Engineer: The target is 7,8-dihydroneopterin aldolase from Rhodospirillales.

Target sequence: MVARGGARGARGVNDAPDAEGRRRLVFVRGLALQARLGVHPHEKAAPQRVVIGVELAVQDDAAPFSIGADDFRRVVDYERVVKAARAVAASGHTLLVETLAERIAEAALADPRVLRARITVEKPDAFPDAASVGVVIERIRPE

Starting minibinder sequence: GEEEEDEDEEELEEAEELFERLYRRLKNDPRFRRFLRRTRSGGDDPAVALVIFLFATSDLSDEEDELLLDFLEERAERRNERR

Analyst: Every structure and outcome here is a computed prediction, with no experimental measurement behind it.

Engineer: The first step is Phe55Asn, in the binder's third helix. What does the phenylalanine touch, and what happens without it?

Analyst: It lies against the target's Lys83 and Ala87. The variant ranks far worse than the starting design, our reference. Asn55 keeps Lys83 but loses Ala87, and contacts shift along the binder's second helix. A polar amide is probably a poor cover for this nonpolar patch.

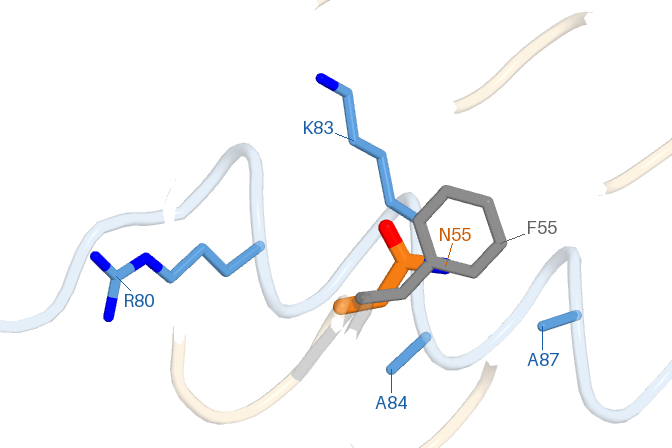
Phe55Asn near the target's Lys83 and Ala87, with the old side chain gray, the new one orange and target residues blue. The close-ups each come from a single predicted structure, whose polar contacts are dashed; the discussion ignores those that don't recur across predictions.

Engineer: Next door is Ala56, which touches the target's Ala107. How does Ala56Tyr fare?

Analyst: It ranks worse. The tyrosine reaches the target's Arg80 and Ala84 and hydrogen bonds to the Ala107 backbone, while the binder's Phe35 loses Glu106 and Ala107. The ring may be too bulky to fit without displacing its neighbors.

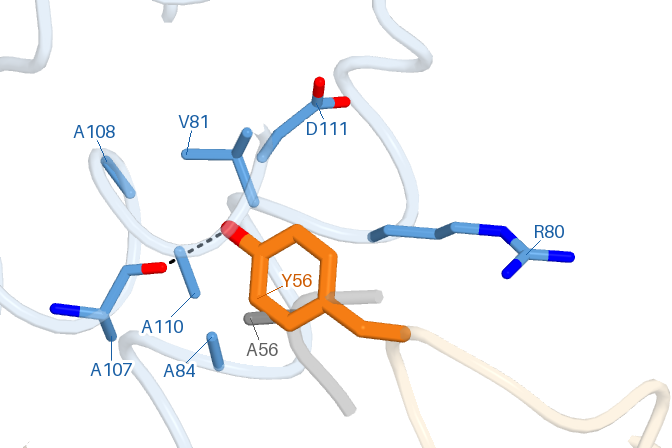
Ala56Tyr with the target's Arg80, Ala84 and Ala107.

Engineer: What about Phe55Thr, again replacing the ring over the target's Lys83 and Ala87?

Analyst: The predicted effect is negative. Threonine holds only Lys83, and the binder's Asp65 loses its salt bridge to that lysine. As with asparagine, a polar group seems ill suited here.

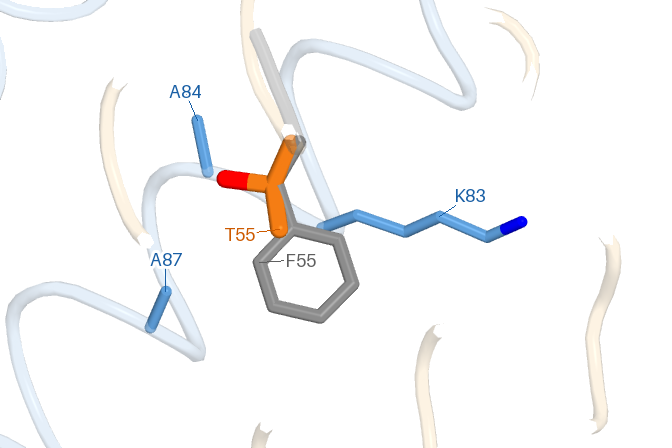
Phe55Thr beside the target's Lys83, Ala84 and Ala87.

Engineer: And Asp65Ser, in the fourth helix, which removes that bridge to the target's Lys83 directly?

Analyst: It ranks about level, so the reference stays. Serine hydrogen bonds to the same lysine, which suggests this particular charge pair is dispensable.

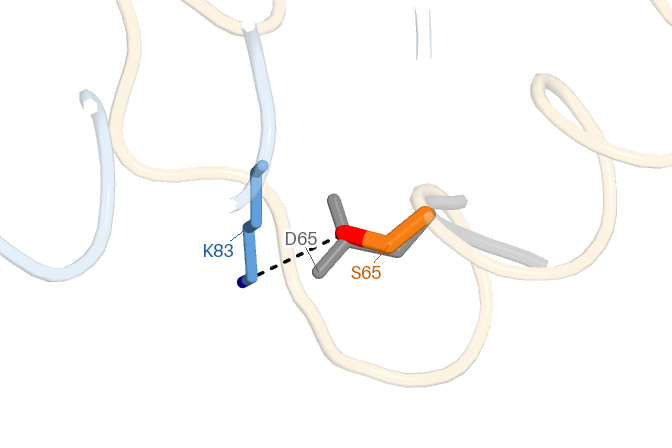
Asp65Ser and the target's Lys83.

Engineer: Gly42, in the binder's second helix, only grazes the target's Arg103. What does Gly42Leu do?

Analyst: It ranks better and becomes the reference. Leucine rests against Arg103, probably covering the hydrocarbon part of that side chain as glycine cannot. Nearby, the binder's Thr39 and Arg40 gain hydrogen bonds to the target's Glu106, while Phe35 and Arg38 lose packing there.

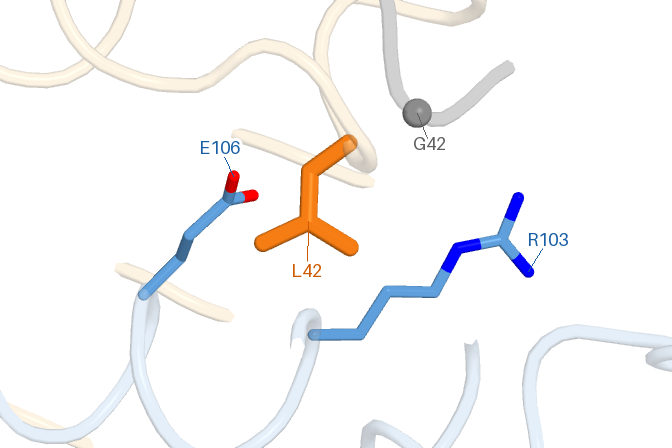
Gly42Leu by the target's Arg103 and Glu106, with the old binder laid onto the new pose.

Engineer: Then comes Leu26Ile + Asp44Leu + Phe55Ala + Asp65Glu. What are the old residues doing in this reference?

Analyst: Leu26 and the loop residue Asp44 have no lasting target contact. Phe55 covers the target's Lys83, Ala84 and Ala87, and Asp65 pairs with Lys83. The predicted effect is positive, and all four are carried forward.

Ile26 stays off the interface, Leu44 joins Leu42 against the target's Arg103, and Ala55 keeps Lys83 and Ala84. Glu65 still leans on Lys83 but forms its salt bridge with Arg86. The binder's Phe35 and Arg38 also regain their packing. No single substitution can take the credit, though position 55 evidently can do without a ring in this setting.

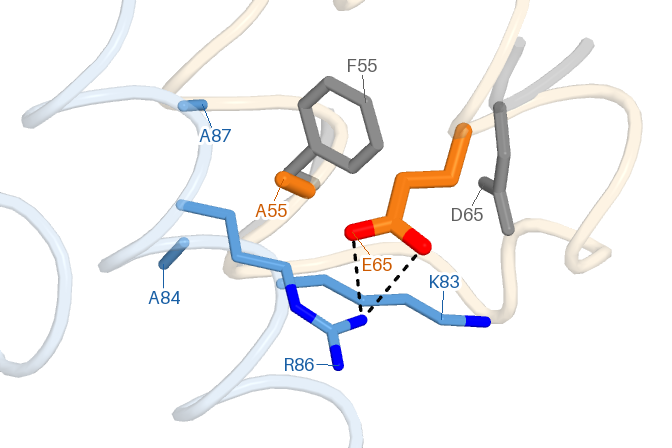
Phe55Ala and Asp65Glu with the target's Lys83, Ala84, Arg86 and Ala87.

Engineer: How about Leu42Met + Glu65Ser + Leu69Phe + Leu72Phe?

Analyst: Leu42 meets the target's Glu102, Arg103 and Glu106. In the fourth helix, Glu65 meets Lys83 and Arg86, Leu69 meets Arg86 and Ala87, and Leu72 meets Ala87 and Ala90. This combination ranks far worse. Met42 preserves the leucine's contacts, but Ser65 and Phe72 come away from the target and Phe69 touches only Ala90. That points to the fourth helix, without singling out a substitution.

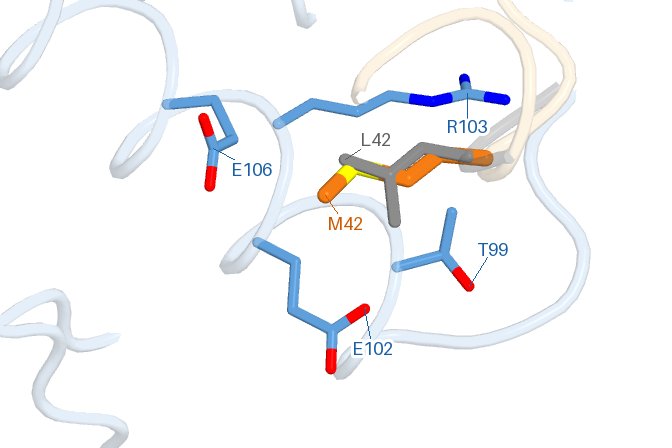
Leu42Met among the target's Thr99, Glu102, Arg103 and Glu106.

Engineer: Phe19, in the binder's first helix, has no steady contact with the target. What comes of Phe19His?

Analyst: The design ranks better, making this the new reference. Histidine has no steady target contact either, so the contacts leave the gain unexplained.

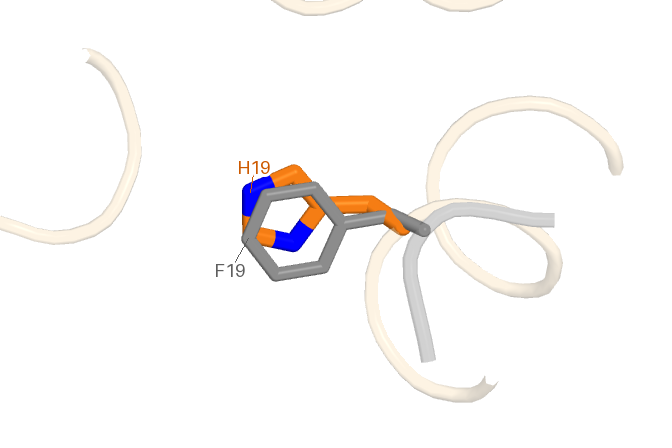
Phe19His, with no target residue close enough to draw.

Engineer: Glu2Lys reverses a charge near the binder's N-terminus, also off the interface. Does it matter?

Analyst: The predicted effect is neutral, and it is not kept. The lysine finds no target partner, which is probably why the charge matters little.

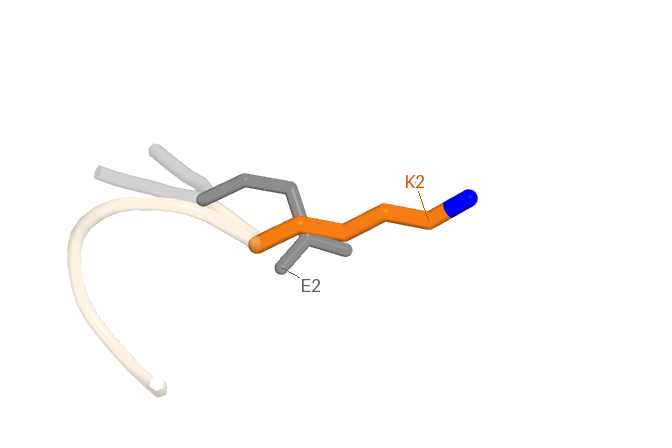
Glu2Lys, with no target residue in drawing range.

Engineer: And Glu81Arg, near the binder's other end, where the glutamate also has no regular partner?

Analyst: The ranking is essentially unchanged, as is the reference. Arg81 stays clear of the target. The binder's Ser58 loses a backbone hydrogen bond with the target's Arg80, at no apparent cost.

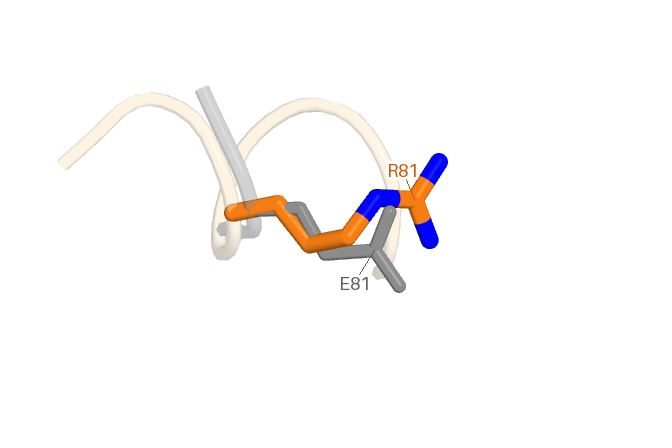
Glu81Arg, with no target residue nearby to show.

Engineer: Leu72Ala shortens the side chain lying over the target's Ala87 and Ala90. What follows?

Analyst: A large negative effect is predicted. Ala72 reaches neither residue, and the binder's Leu69 loses the target's Arg86 too. Target alanines project very little, so the binder probably has to supply the length that brings these helices into contact.

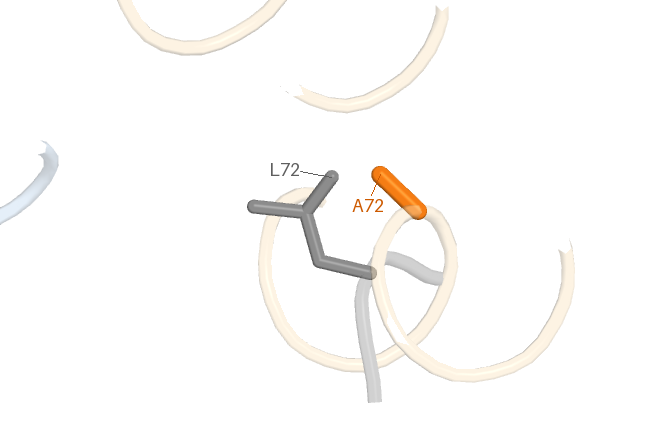
Leu72Ala, with the old binder laid onto the new pose and no target residue close enough to draw.

Engineer: What happens with Leu42Tyr + Val51Gln + Ala55Ile + Leu60Asn?

Analyst: In the reference, Leu42 sits against the target's Glu102 and Arg103, Val51 brushes Ala87, Ala55 touches Lys83 and Ala84, and the loop's Leu60 makes a backbone hydrogen bond with Lys83. The variant ranks far worse. Its placement on the target is too uncertain to describe new contacts. Added bulk or lost hydrophobic side chains could be responsible, but these cannot be separated.

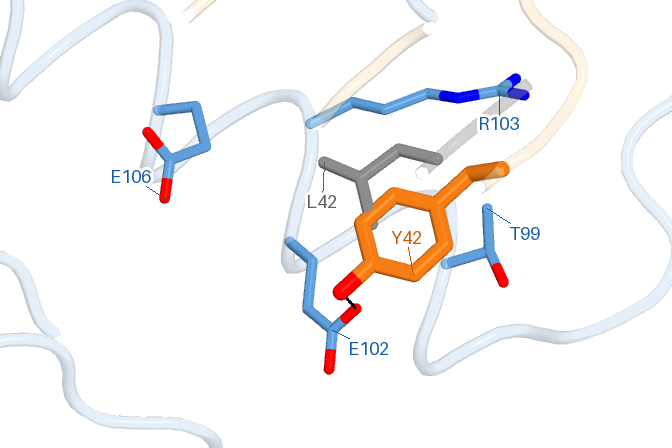
Leu42Tyr with the target's Thr99, Glu102, Arg103 and Glu106.

Engineer: Glu66 neighbors the binder's Glu65 but makes no stable target contact. How does Glu66Ala rank?

Analyst: About the same, and it is left out. Alanine makes no contact either, and the backbone bond between the binder's Ser58 and the target's Arg80 drops away. This glutamate seems to contribute little.

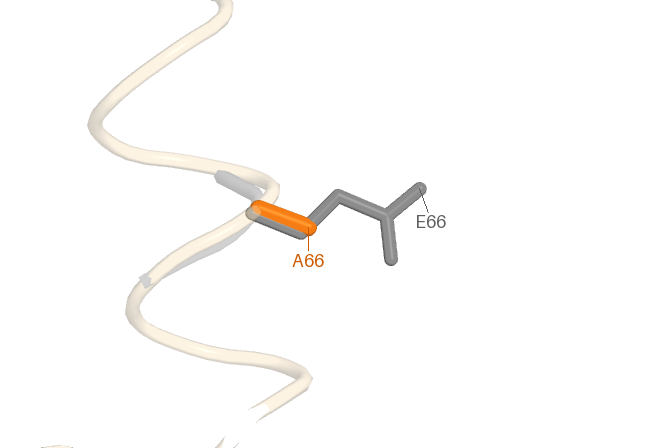
Glu66Ala, with no target residue near enough to include.

Engineer: Leu72Tyr puts a larger residue in place of the leucine on the target's Ala87 and Ala90. What is the result?

Analyst: It ranks far worse. Tyrosine makes no lasting contact, and the binder's Glu65 and Leu69 both lose the target's Arg86. Alanine and tyrosine each give up this contact, as phenylalanine does in its combination, so the site seems to need leucine's size and shape.

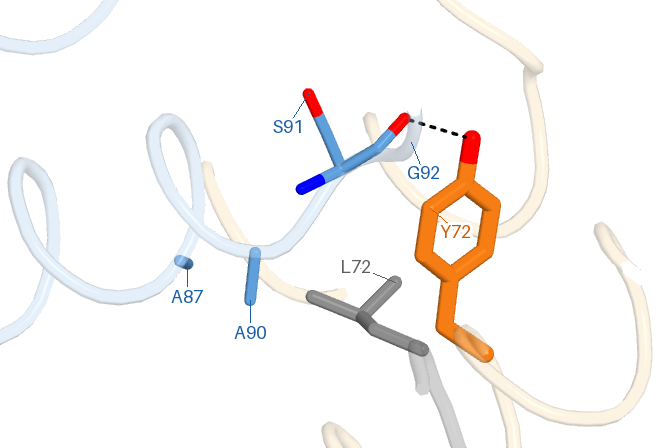
Leu72Tyr near the target's Ala87, Ala90, Ser91 and Gly92.

Engineer: And Ala55Thr, where the alanine touches the target's Lys83 and Ala84?

Analyst: Here the predicted effect is negative. Threonine retains only Lys83, and the binder's Ile52 loses the target's Ala107. Threonine now trails both phenylalanine and alanine, so its polar, branched side chain is a likelier problem than size alone.

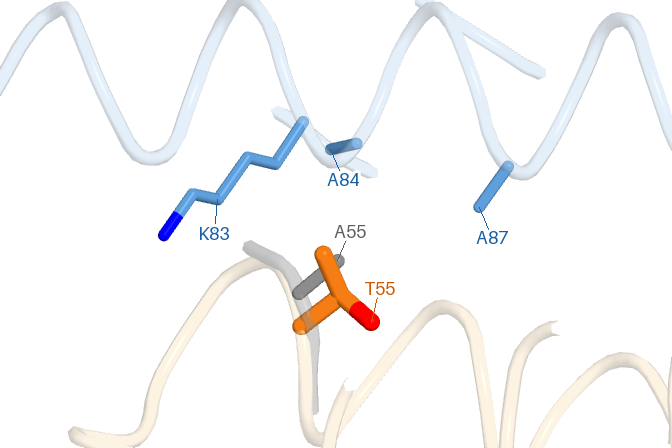
Ala55Thr facing the target's Lys83, Ala84 and Ala87.

Engineer: What about Phe35Gln + Leu42Glu + Leu60Phe + Ala76Pro?

Analyst: Phe35 covers the target's Glu106, Ala107 and Ala110, and Leu42 covers Glu102 and Arg103. Leu60 has its backbone bond with Lys83, while Ala76 skims Ala90 and Gly92. Together they rank far worse, and no reliable bound arrangement emerges. Two hydrophobic contact residues turn polar, a new acid is introduced near the target's glutamates, and proline enters a helix. Any of these might contribute.

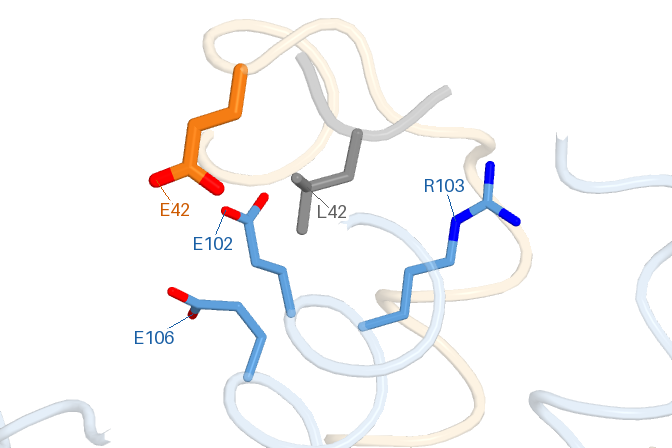
Leu42Glu by the target's Glu102, Arg103 and Glu106, with the variant laid onto the earlier design's pose.

Engineer: Val48, in the binder's third helix, touches the target's Ser91. What does Val48Ala change?

Analyst: The ranking holds about steady, so valine stays. Alanine still reaches Ser91, and the binder's Gly43 gains a backbone hydrogen bond with the target's Arg103. A methyl group seems sufficient here.

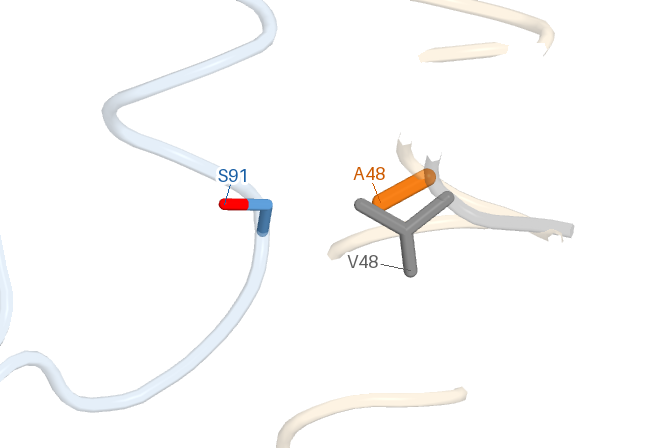
Val48Ala next to the target's Ser91.

Engineer: And Arg38Glu + Leu44Phe + Phe53Leu + Ala76Arg?

Analyst: Arg38 forms a salt bridge with the target's Glu106 and touches Pro142. Leu44 lies on Arg103, Phe53 on Ala110, and Ala76 just reaches Ala90 and Gly92. The predicted effect is strongly negative, with no dependable pose from which to read contacts. Glu38 could turn attraction to Glu106 into repulsion, but the other substitutions may matter as much.

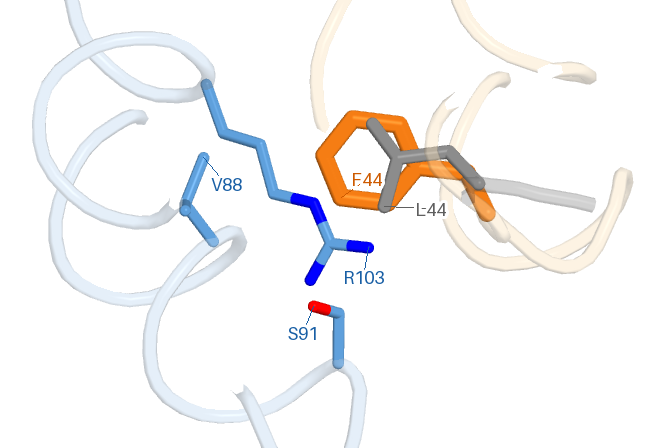
Leu44Phe with the target's Val88, Ser91 and Arg103.

Engineer: Which design comes out best overall?

Analyst: The one carrying Phe19His + Leu26Ile + Gly42Leu + Asp44Leu + Phe55Ala + Asp65Glu. It ranks far better than the start, and its interface is predicted with confidence.

Final sequence: GEEEEDEDEEELEEAEELHERLYRRIKNDPRFRRFLRRTRSLGLDPAVALVIFLAATSDLSDEEEELLLDFLEERAERRNERR

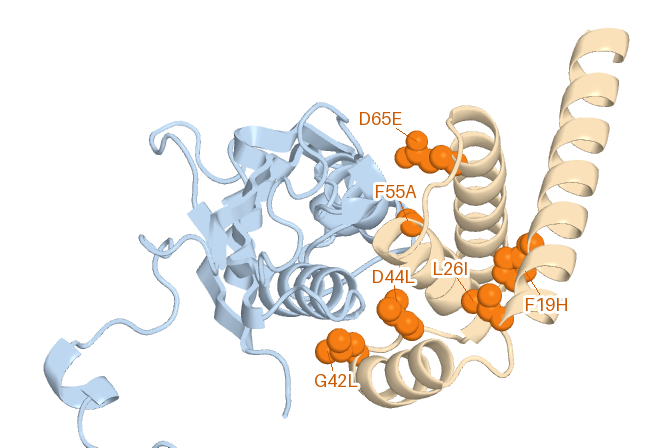
The final complex, with the target pale blue, the binder pale orange and side chains that differ from the start as orange spheres.

Engineer: So what does this target want from a binder?

Analyst: The predictions favor well-fitted nonpolar side chains over its alanine-rich helices. The clearest case is binder Leu72 on the target's Ala87 and Ala90. Position 55 accepts phenylalanine or, in the best design, alanine, and position 56 prefers alanine to tyrosine. Leucine at 42 is favored against the target's Arg103, where Leu44 joins it. The binder's Phe35, Ile52, Phe53 and Leu69 complete the nonpolar face, though none is tested alone.

Around that face, binder Arg38 pairs with the target's Glu106, Asp59 with Arg80, Asp62 with Lys83 and Glu65 with Arg86. Their individual value is uncertain, and charge changes at binder positions 2, 66 and 81 make little difference. The predictions argue against asparagine or threonine at 55, a bulky ring at 56, and either shrinking Leu72 or replacing it with an aromatic residue.